The target is a general stress protein from Bacteroidota, or possibly a single domain of that protein. The site is a largely helical surface, flanked by loops and the N-terminus, where aromatic side chains lie among charged ones.

The target sequence is: MNWLPIESLADLNKAVEDSNMEETKAVLIFKHSTRCAISSTAKFRLESFWENDENFPTYYLDLIKFRELSNKIANDFNVRHESPQALVIKGGKCIYHSSHLSISVKNIFALVKN

The binder is an antibody Fv, which starts as: VH: EVQLVESGGGLVQPKGSLKLSCAASGFTFKYYMMNWVRQAPGKGLEWVARILTKSDKYVTYYADSVKDRFTISRDDSQSMLYLQMNNLKTEDTAMYYCVRANPEYWGQGTSVTVSS VL: DIQMTQSPASLSASVGETVTITCRASGNIDGNLAWFQQKQGKSPQLLVYNADELADGVPSRFSGSGSGTQYSLKINSLQPEDFGSYYCQHLNPRSSTFGGGTKLEIK

Predicted structure:
Amino acid sequence: MNWLPIESLADLNKAVEDSNMEETKAVLIFKHSTRCAISSTAKFRLESFWENDENFPTYYLDLIKFRELSNKIANDFNVRHESPQALVIKGGKCIYHSSHLSISVKNIFALVKN
Amino acid sequence: EVQLVESGGGLVQPKGSLKLSCAASGFTFKYYMMNWVRQAPGKGLEWVARILTKSDKYVTYYADSVKDRFTISRDDSQSMLYLQMNNLKTEDTAMYYCVRANPEYWGQGTSVTVSS
Amino acid sequence: DIQMTQSPASLSASVGETVTITCRASGNIDGNLAWFQQKQGKSPQLLVYNADELADGVPSRFSGSGSGTQYSLKINSLQPEDFGSYYCQHLNPRSSTFGGGTKLEIK
């Protein structure tokens, strides 16, 4: 995977803008807690099984370091914050989210198949 | 076509050193975490080492059996994975495989024999 | 570190039979387990990941199951091409641990 960092409002806005591009299948936003074993396991499952695609950008947020951005994501997409959390964004909207060990590459790619 | 081609194996004496290489082609190497896995003759599989991508700061992990003796590294510009093996022991005798993460792909292996 | 105990070490079966191979972890691994097939003289191939998710191109006669510390690979209606060695692997961010393997032989 090629993780693109979300460390500023500009980074978050870029992720949302990418989701609106015609060639973009979807955008992944992954909220990660660097101190949580479950979050490390979920990140590893994503990295282990992700099918790399330039039309499916993958964004990473350190939710310990950037709590305000994490809260903004929850508010802007109307998705209750969880740690860890994967959000799939298309057309500026969250079309899917999952958390903890429910985060599954198979389920995410099922959303963009065809 | 994805290819992983290991090289640098051979016969070496105990306490000797050897450097294995893996040449990758047919995919964007820099986006994949890479592993070394070994198999002693007639034995099972043993994971040896892992190196993460640049976006994960190239963090490395090692099996306890090789920690402080082996060093995994990568050159993303040349699409190369390496394993520097120092202070070799007879129990390090194995076929060494270069392994890409998903979609999973294994190389053909390179043979290392550590014998007096 | 988590130890993986795989059983049986060897198994003889006939074409058309159903076989089950098991792996036990020394502690909870939360479904972080993969199954591999290795044919004689070949590199291993992934069959199942995340305990029960079938890899692309793997026949549906293969299935994985389990949770916590106990996991199984089941092969329904065994085919001639299914003979070889099978390994479970604990997938851990900081390490990986393979089971000892199961050699599946034609009866």

All structures here are generated by computation, and the effects on binding are predicted from them rather than measured. Residues are numbered sequentially along each chain, not by an antibody scheme. Binder residues carry the prefix VH or VL, and those without one belong to the target.

At the outset, VH M33, VH R50, VL L91 and VL P93 surround target F44, while VH N102 and VL Y49 rest against F49. VL D30 and VL N32 hydrogen-bond to R45, and CDR-H1 reaches the target's N-terminus. Each mutant is made from the running best and compared with it.

VH Y31V + VL G31T is likely a setback for binding. In CDR-H1, valine keeps the tyrosine's backbone hydrogen bond with M1 and its contacts with N2 and N52, but neighbouring VH Y32 loses a hydrogen bond to N52. In CDR-L1, threonine gains one to R45, which glycine only grazed. The small, branched valine may support its loop less well than a ring does, although the two swaps cannot be separated. The starting design stays.

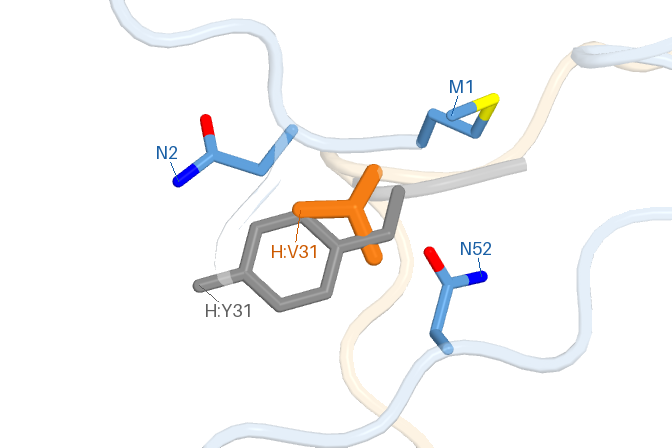
VH Y31V beside M1, N2 and N52, with the old side chain in gray, the new one in orange and target residues in blue. The close-ups each come from a single predicted structure, whose polar contacts are dashed; the text goes by what most predictions agree on, which may be fewer bonds.

The next mutant carries VL N92S, and the predicted outcome for binding is an improvement. This CDR-L3 residue has only marginal contact with F44 before and after, so the contacts do not explain the gain. Serine may simply sit more easily in a loop whose adjacent residues both meet F44. This mutant becomes the running best.

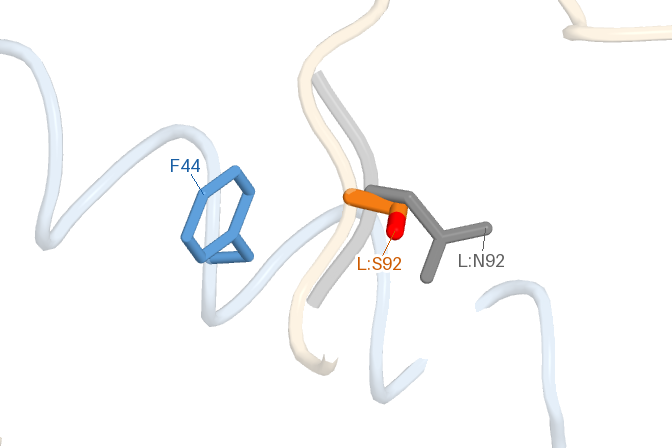
VL N92S near target F44.

With VH Y31S + VL G31A + VL N50R, predicted binding comes out far weaker than for the running best. The mutant cannot be placed reliably on the target, so its contacts are unknown. Serine removes a ring that lay against M1, N2 and N52, and arginine brings a positive charge to a CDR-L2 position that touched R45. Either could plausibly do harm, but no swap can be singled out.

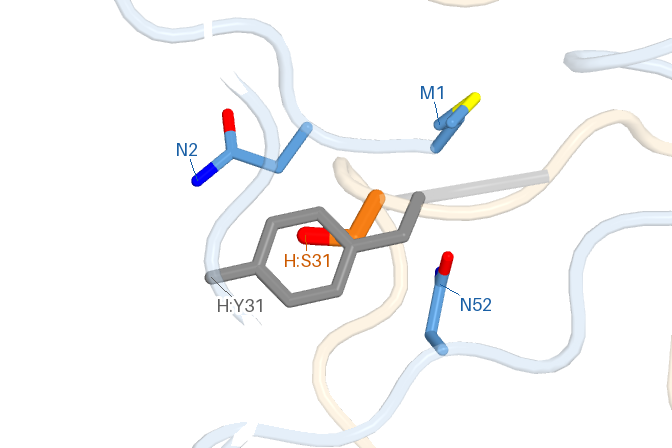
The position of VH Y31S, with target M1, N2 and N52.

When VL G31N is introduced into the running best, modelled binding holds steady. Asparagine, like glycine, only brushes R45, and a new contact between VH A101 and S48 brings no evident benefit. The position seems to have room for a side chain without needing one, and the swap is not kept.

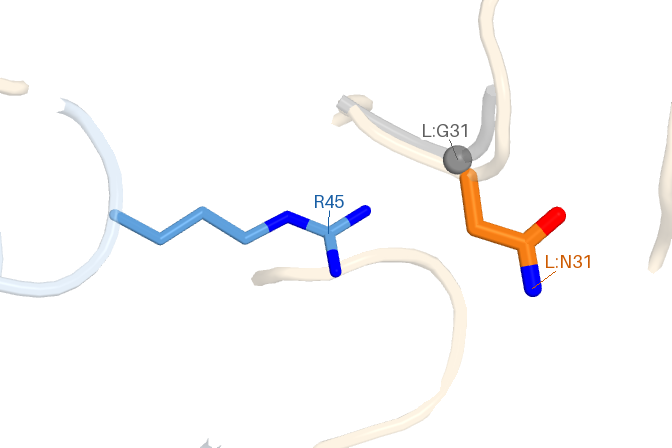
VL G31N near target R45.

If VH S55G + VL P93F is applied, binding is expected to go down sharply. In CDR-H2, serine lay against W3 and hydrogen-bonded to the backbones of M1 and W3, whereas glycine, lacking the hydroxyl, makes no lasting contact. In CDR-L3, phenylalanine still meets F44 and also reaches S40, while VH M33 loses touch with S48. The cost may lie in the missing bonds, in crowding by the new ring, or in both.

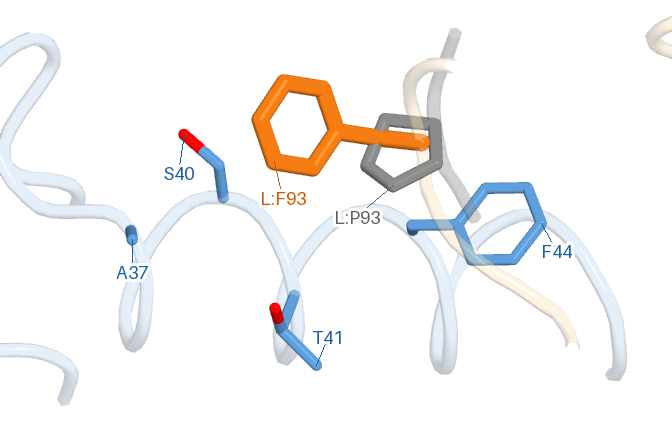
VL P93F with target A37, S40, T41 and F44.

VL Y49W + VL N50D is likely a large setback. The framework tryptophan still lies against F49, and aspartate turns a simple contact with R45 into a salt bridge. Another forms between VL E53 and K106. These apparently favorable contacts do not account for the result. Perhaps the larger ring fits poorly, or the new ion pairs fail to repay the cost of stripping water from their charges.

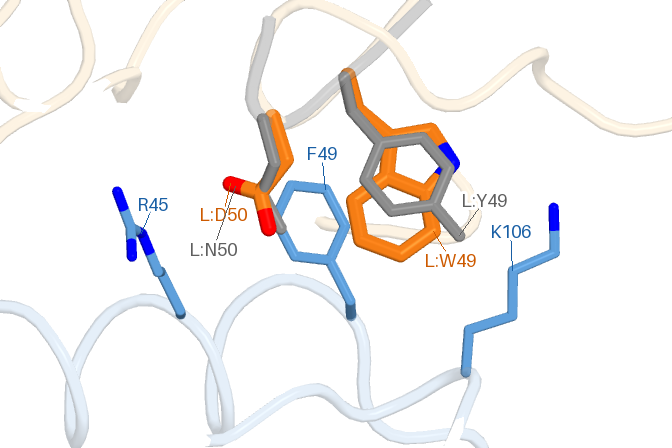
VL Y49W + VL N50D with target R45, F49 and K106.

Three swaps are then made together, VH E104R + VL G31N + VL P93L, and the computed outcome is better binding. Neither glutamate nor arginine at VH 104, in CDR-H3, keeps a contact with the target, yet nearby VH R100 gains a salt bridge with E51. Removing an acid may free VH R100 to pair across the interface. Leucine takes over proline's contact with F44, VL L91 loses its own, and VL N31 remains at the fringe of R45. As VL G31N was neutral alone, the gain probably involves one or both of the others. All three pass into the running best.

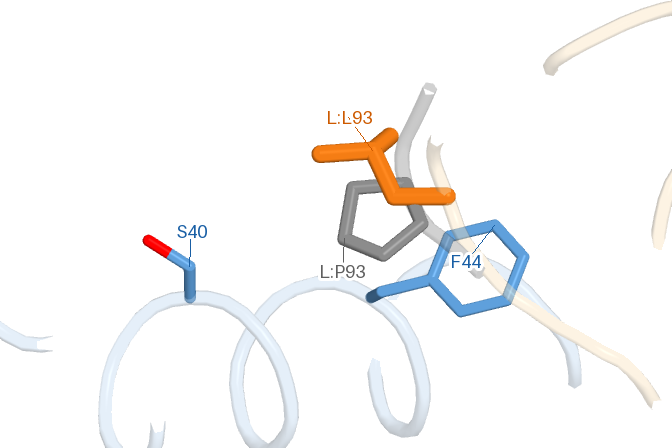
VL P93L with target S40 and F44.

With VH P103G, predicted binding comes out about equal to the running best. Glycine gives up the contact that this CDR-H3 proline made with F49, and VH M33 loses S48. In exchange, VH R104 hydrogen-bonds to the F49 backbone, and VH N102 trades its backbone bond with S48 for another hydrogen bond and packing there. A more flexible loop seems to recover about what it loses, and proline stays.

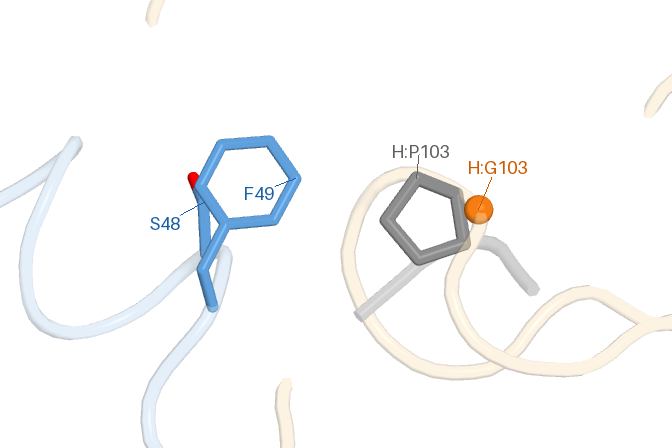
VH P103G beside target S48 and F49.

When VH S55R is introduced, binding is predicted to stay level. Arginine lies against W3, as serine does in the running best, where the earlier bonds to M1 and W3 are already absent. VH Y31 gains a hydrogen bond to N2 and VH M33 loses contact with S48. This edge of the site apparently tolerates a long side chain, but the swap is not adopted.

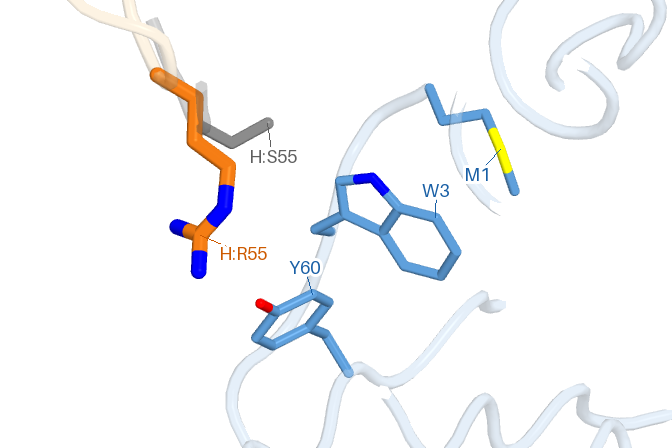
VH S55R with target M1, W3 and Y60.

If VL Y49R is applied, binding is expected to fall steeply. Arginine keeps the framework contact with F49 and adds a salt bridge to E51, but the binder shifts on the target. VH S55 and VH N102 find new hydrogen bonds, to K43 and the W50 backbone respectively, while VH Y31 and VH Y32 both let go of N52. The tyrosine ring therefore seems to help set the orientation of the Fv, a role that an added ion pair does not fill.

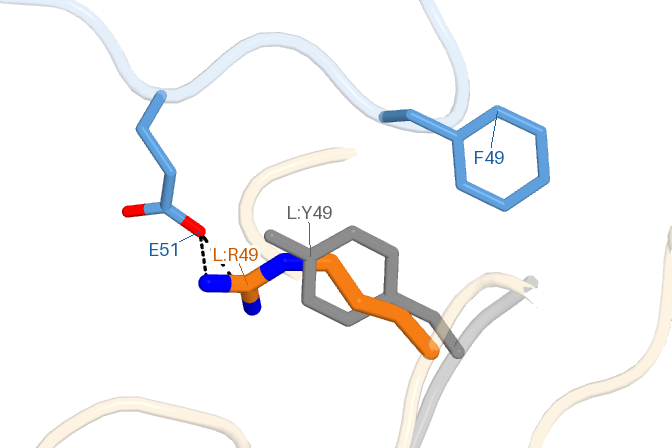
VL Y49R with target F49 and E51, the old binder superimposed on the new pose.

VH M33H + VL N32S is likely an improvement. In CDR-H1, methionine touched F44, E47 and S48. Histidine keeps the first two contacts and hydrogen-bonds to E47, its polar ring being a plausible match for an aromatic residue beside an acid. In CDR-L1, the shorter serine preserves the hydrogen bond to R45. CDR-L2 also engages, with VL E53 bonding to S104 and the VL L54 backbone to K106. The credit cannot be divided, and both swaps join the running best.

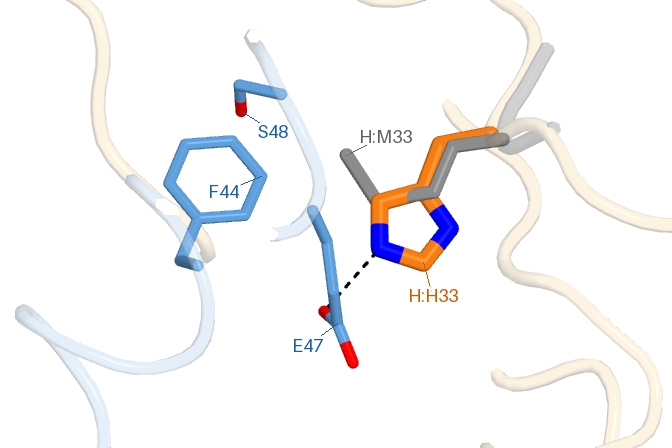
VH M33H with target F44, E47 and S48.

The binder next receives VH Y31H + VH N102E, and the predicted outcome is a decline in binding. Both positions keep their backbone hydrogen bonds, but histidine loses the tyrosine's packing against M1 and its bond to N2. In CDR-H3, glutamate loses contact with F49 and puts a negative charge beside E51, where asparagine made a hydrogen bond. VH Y32 gains a bond to N52, while those from CDR-L2 to S104 and K106 disappear. Repulsion and poorer packing may both contribute.

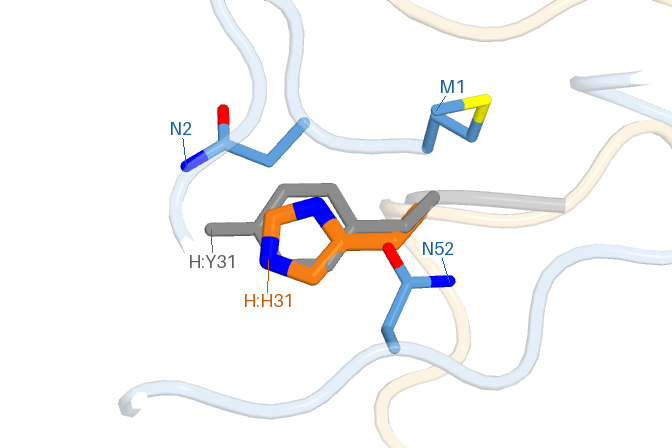
VH Y31H beside target M1, N2 and N52.

With VH R100S + VL D30W + VL N31V, computed binding comes out far weaker than for the running best. Serine cannot make the salt bridge to E51, which now has the like charge of VL D56 nearby, and the VL L54 bond to K106 is lost. CDR-L1 contacts change little: tryptophan keeps the backbone bond to R45 and the contact with L101, and valine only skims R45. The missing salt bridge is the most apparent cause, though it is not tested alone.

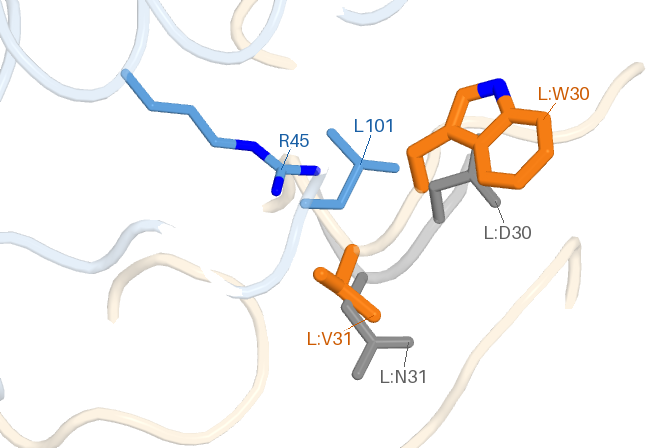
VL D30W + VL N31V with target R45 and L101.

When VL L91M is introduced, modelled binding is essentially unchanged. In the running best this CDR-L3 leucine lies against F49, and methionine does the same. A flexible hydrophobic chain of similar size seems able to fill the same space, and leucine is retained.

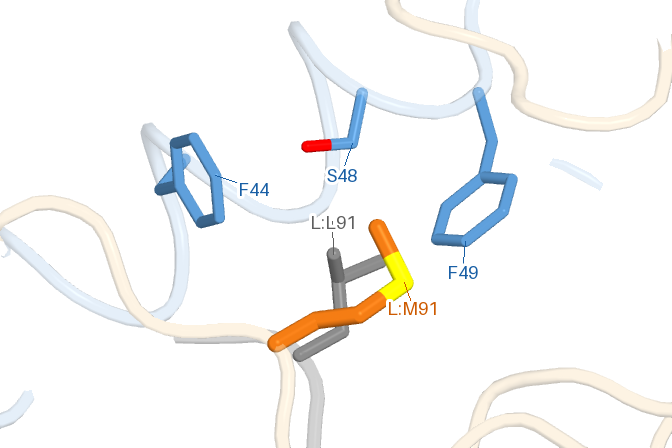
VL L91M with target F44, S48 and F49.

If VL L91I is applied instead, binding is expected to drop markedly. Isoleucine meets F44 in place of F49, and the VL L54 bond to K106 is lost, although VH Y32 gains one to N52. Because the two side chains are isomers, shape is the likely reason: branching next to the backbone may keep isoleucine from extending toward F49.

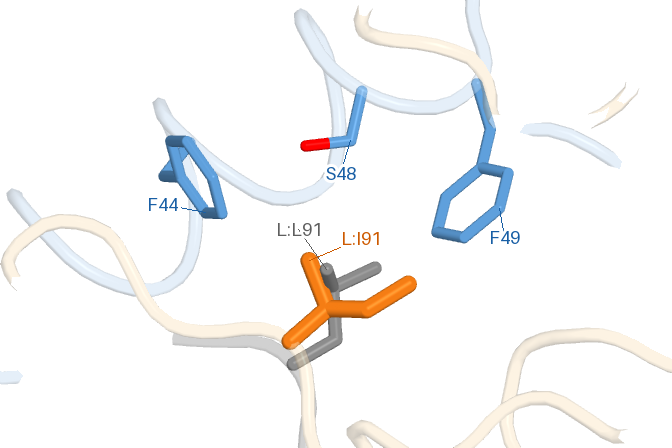
VL L91I with target F44, S48 and F49.

VH A101Q + VL L91V is likely a major setback. No dependable arrangement of the complex emerges, leaving only the old contacts to reason from. The CDR-H3 alanine sat just within reach of E47 and S48, where glutamine may lack room. Valine is shorter than the leucine that met F49 and branches as isoleucine does, which fits the shape argument without isolating it.

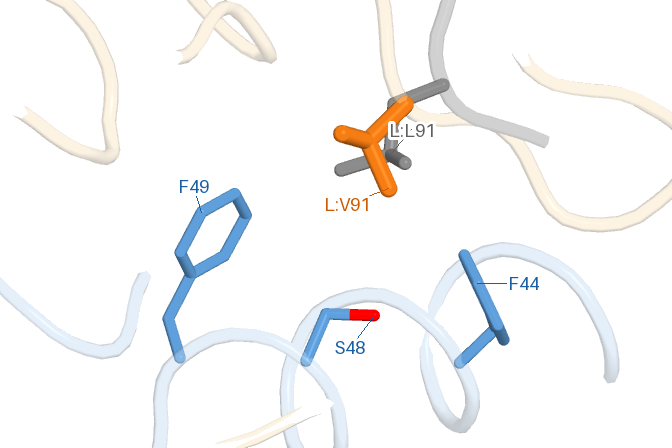
The position of VL L91V, with target F44, S48 and F49.

The best design overall carries VH M33H + VH E104R + VL G31N + VL N32S + VL N92S + VL P93L. It is predicted to bind far better than the starting Fv, and its interface is modelled with confidence.

Its sequence is: VH: EVQLVESGGGLVQPKGSLKLSCAASGFTFKYYHMNWVRQAPGKGLEWVARILTKSDKYVTYYADSVKDRFTISRDDSQSMLYLQMNNLKTEDTAMYYCVRANPRYWGQGTSVTVSS VL: DIQMTQSPASLSASVGETVTITCRASGNIDNSLAWFQQKQGKSPQLLVYNADELADGVPSRFSGSGSGTQYSLKINSLQPEDFGSYYCQHLSLRSSTFGGGTKLEIK

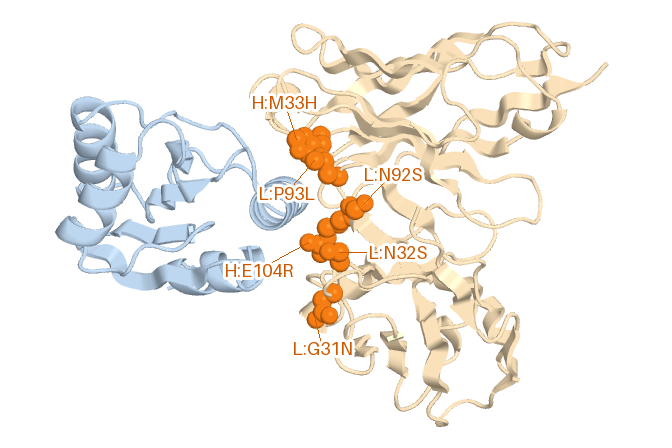
The final complex, with the target in pale blue, the binder in pale orange and side chains that differ from the start as orange spheres.

Taken together, the predictions favor a binder that covers F44 and F49 and supplies polar partners to the charges around them. F44 is met by VH H33, VH R50 and VL L93, and F49 by VL Y49, VL L91, VH N102 and VH P103. Single swaps give the firmest guidance: tyrosine at VL 49, leucine or methionine at VL 91, and serine over asparagine at VL 92. Combined swaps suggest a hydrogen-bonding ring at VH 33 for E47, arginine at VH 100 and a neutral amide at VH 102 for E51, a small polar residue at VL 32 for R45, and tyrosine at VH 31 against the N-terminus. VL 31, VH 55 and VH 103 each tolerate at least one alternative.

The predictions disfavor branching next to the backbone at VL 91 and, less certainly, an acid near E51 or the loss of its arginine partner. They also caution against disturbing VL Y49 for the sake of a salt bridge, since both mutants that gained ion pairs while replacing it are expected to bind much more weakly.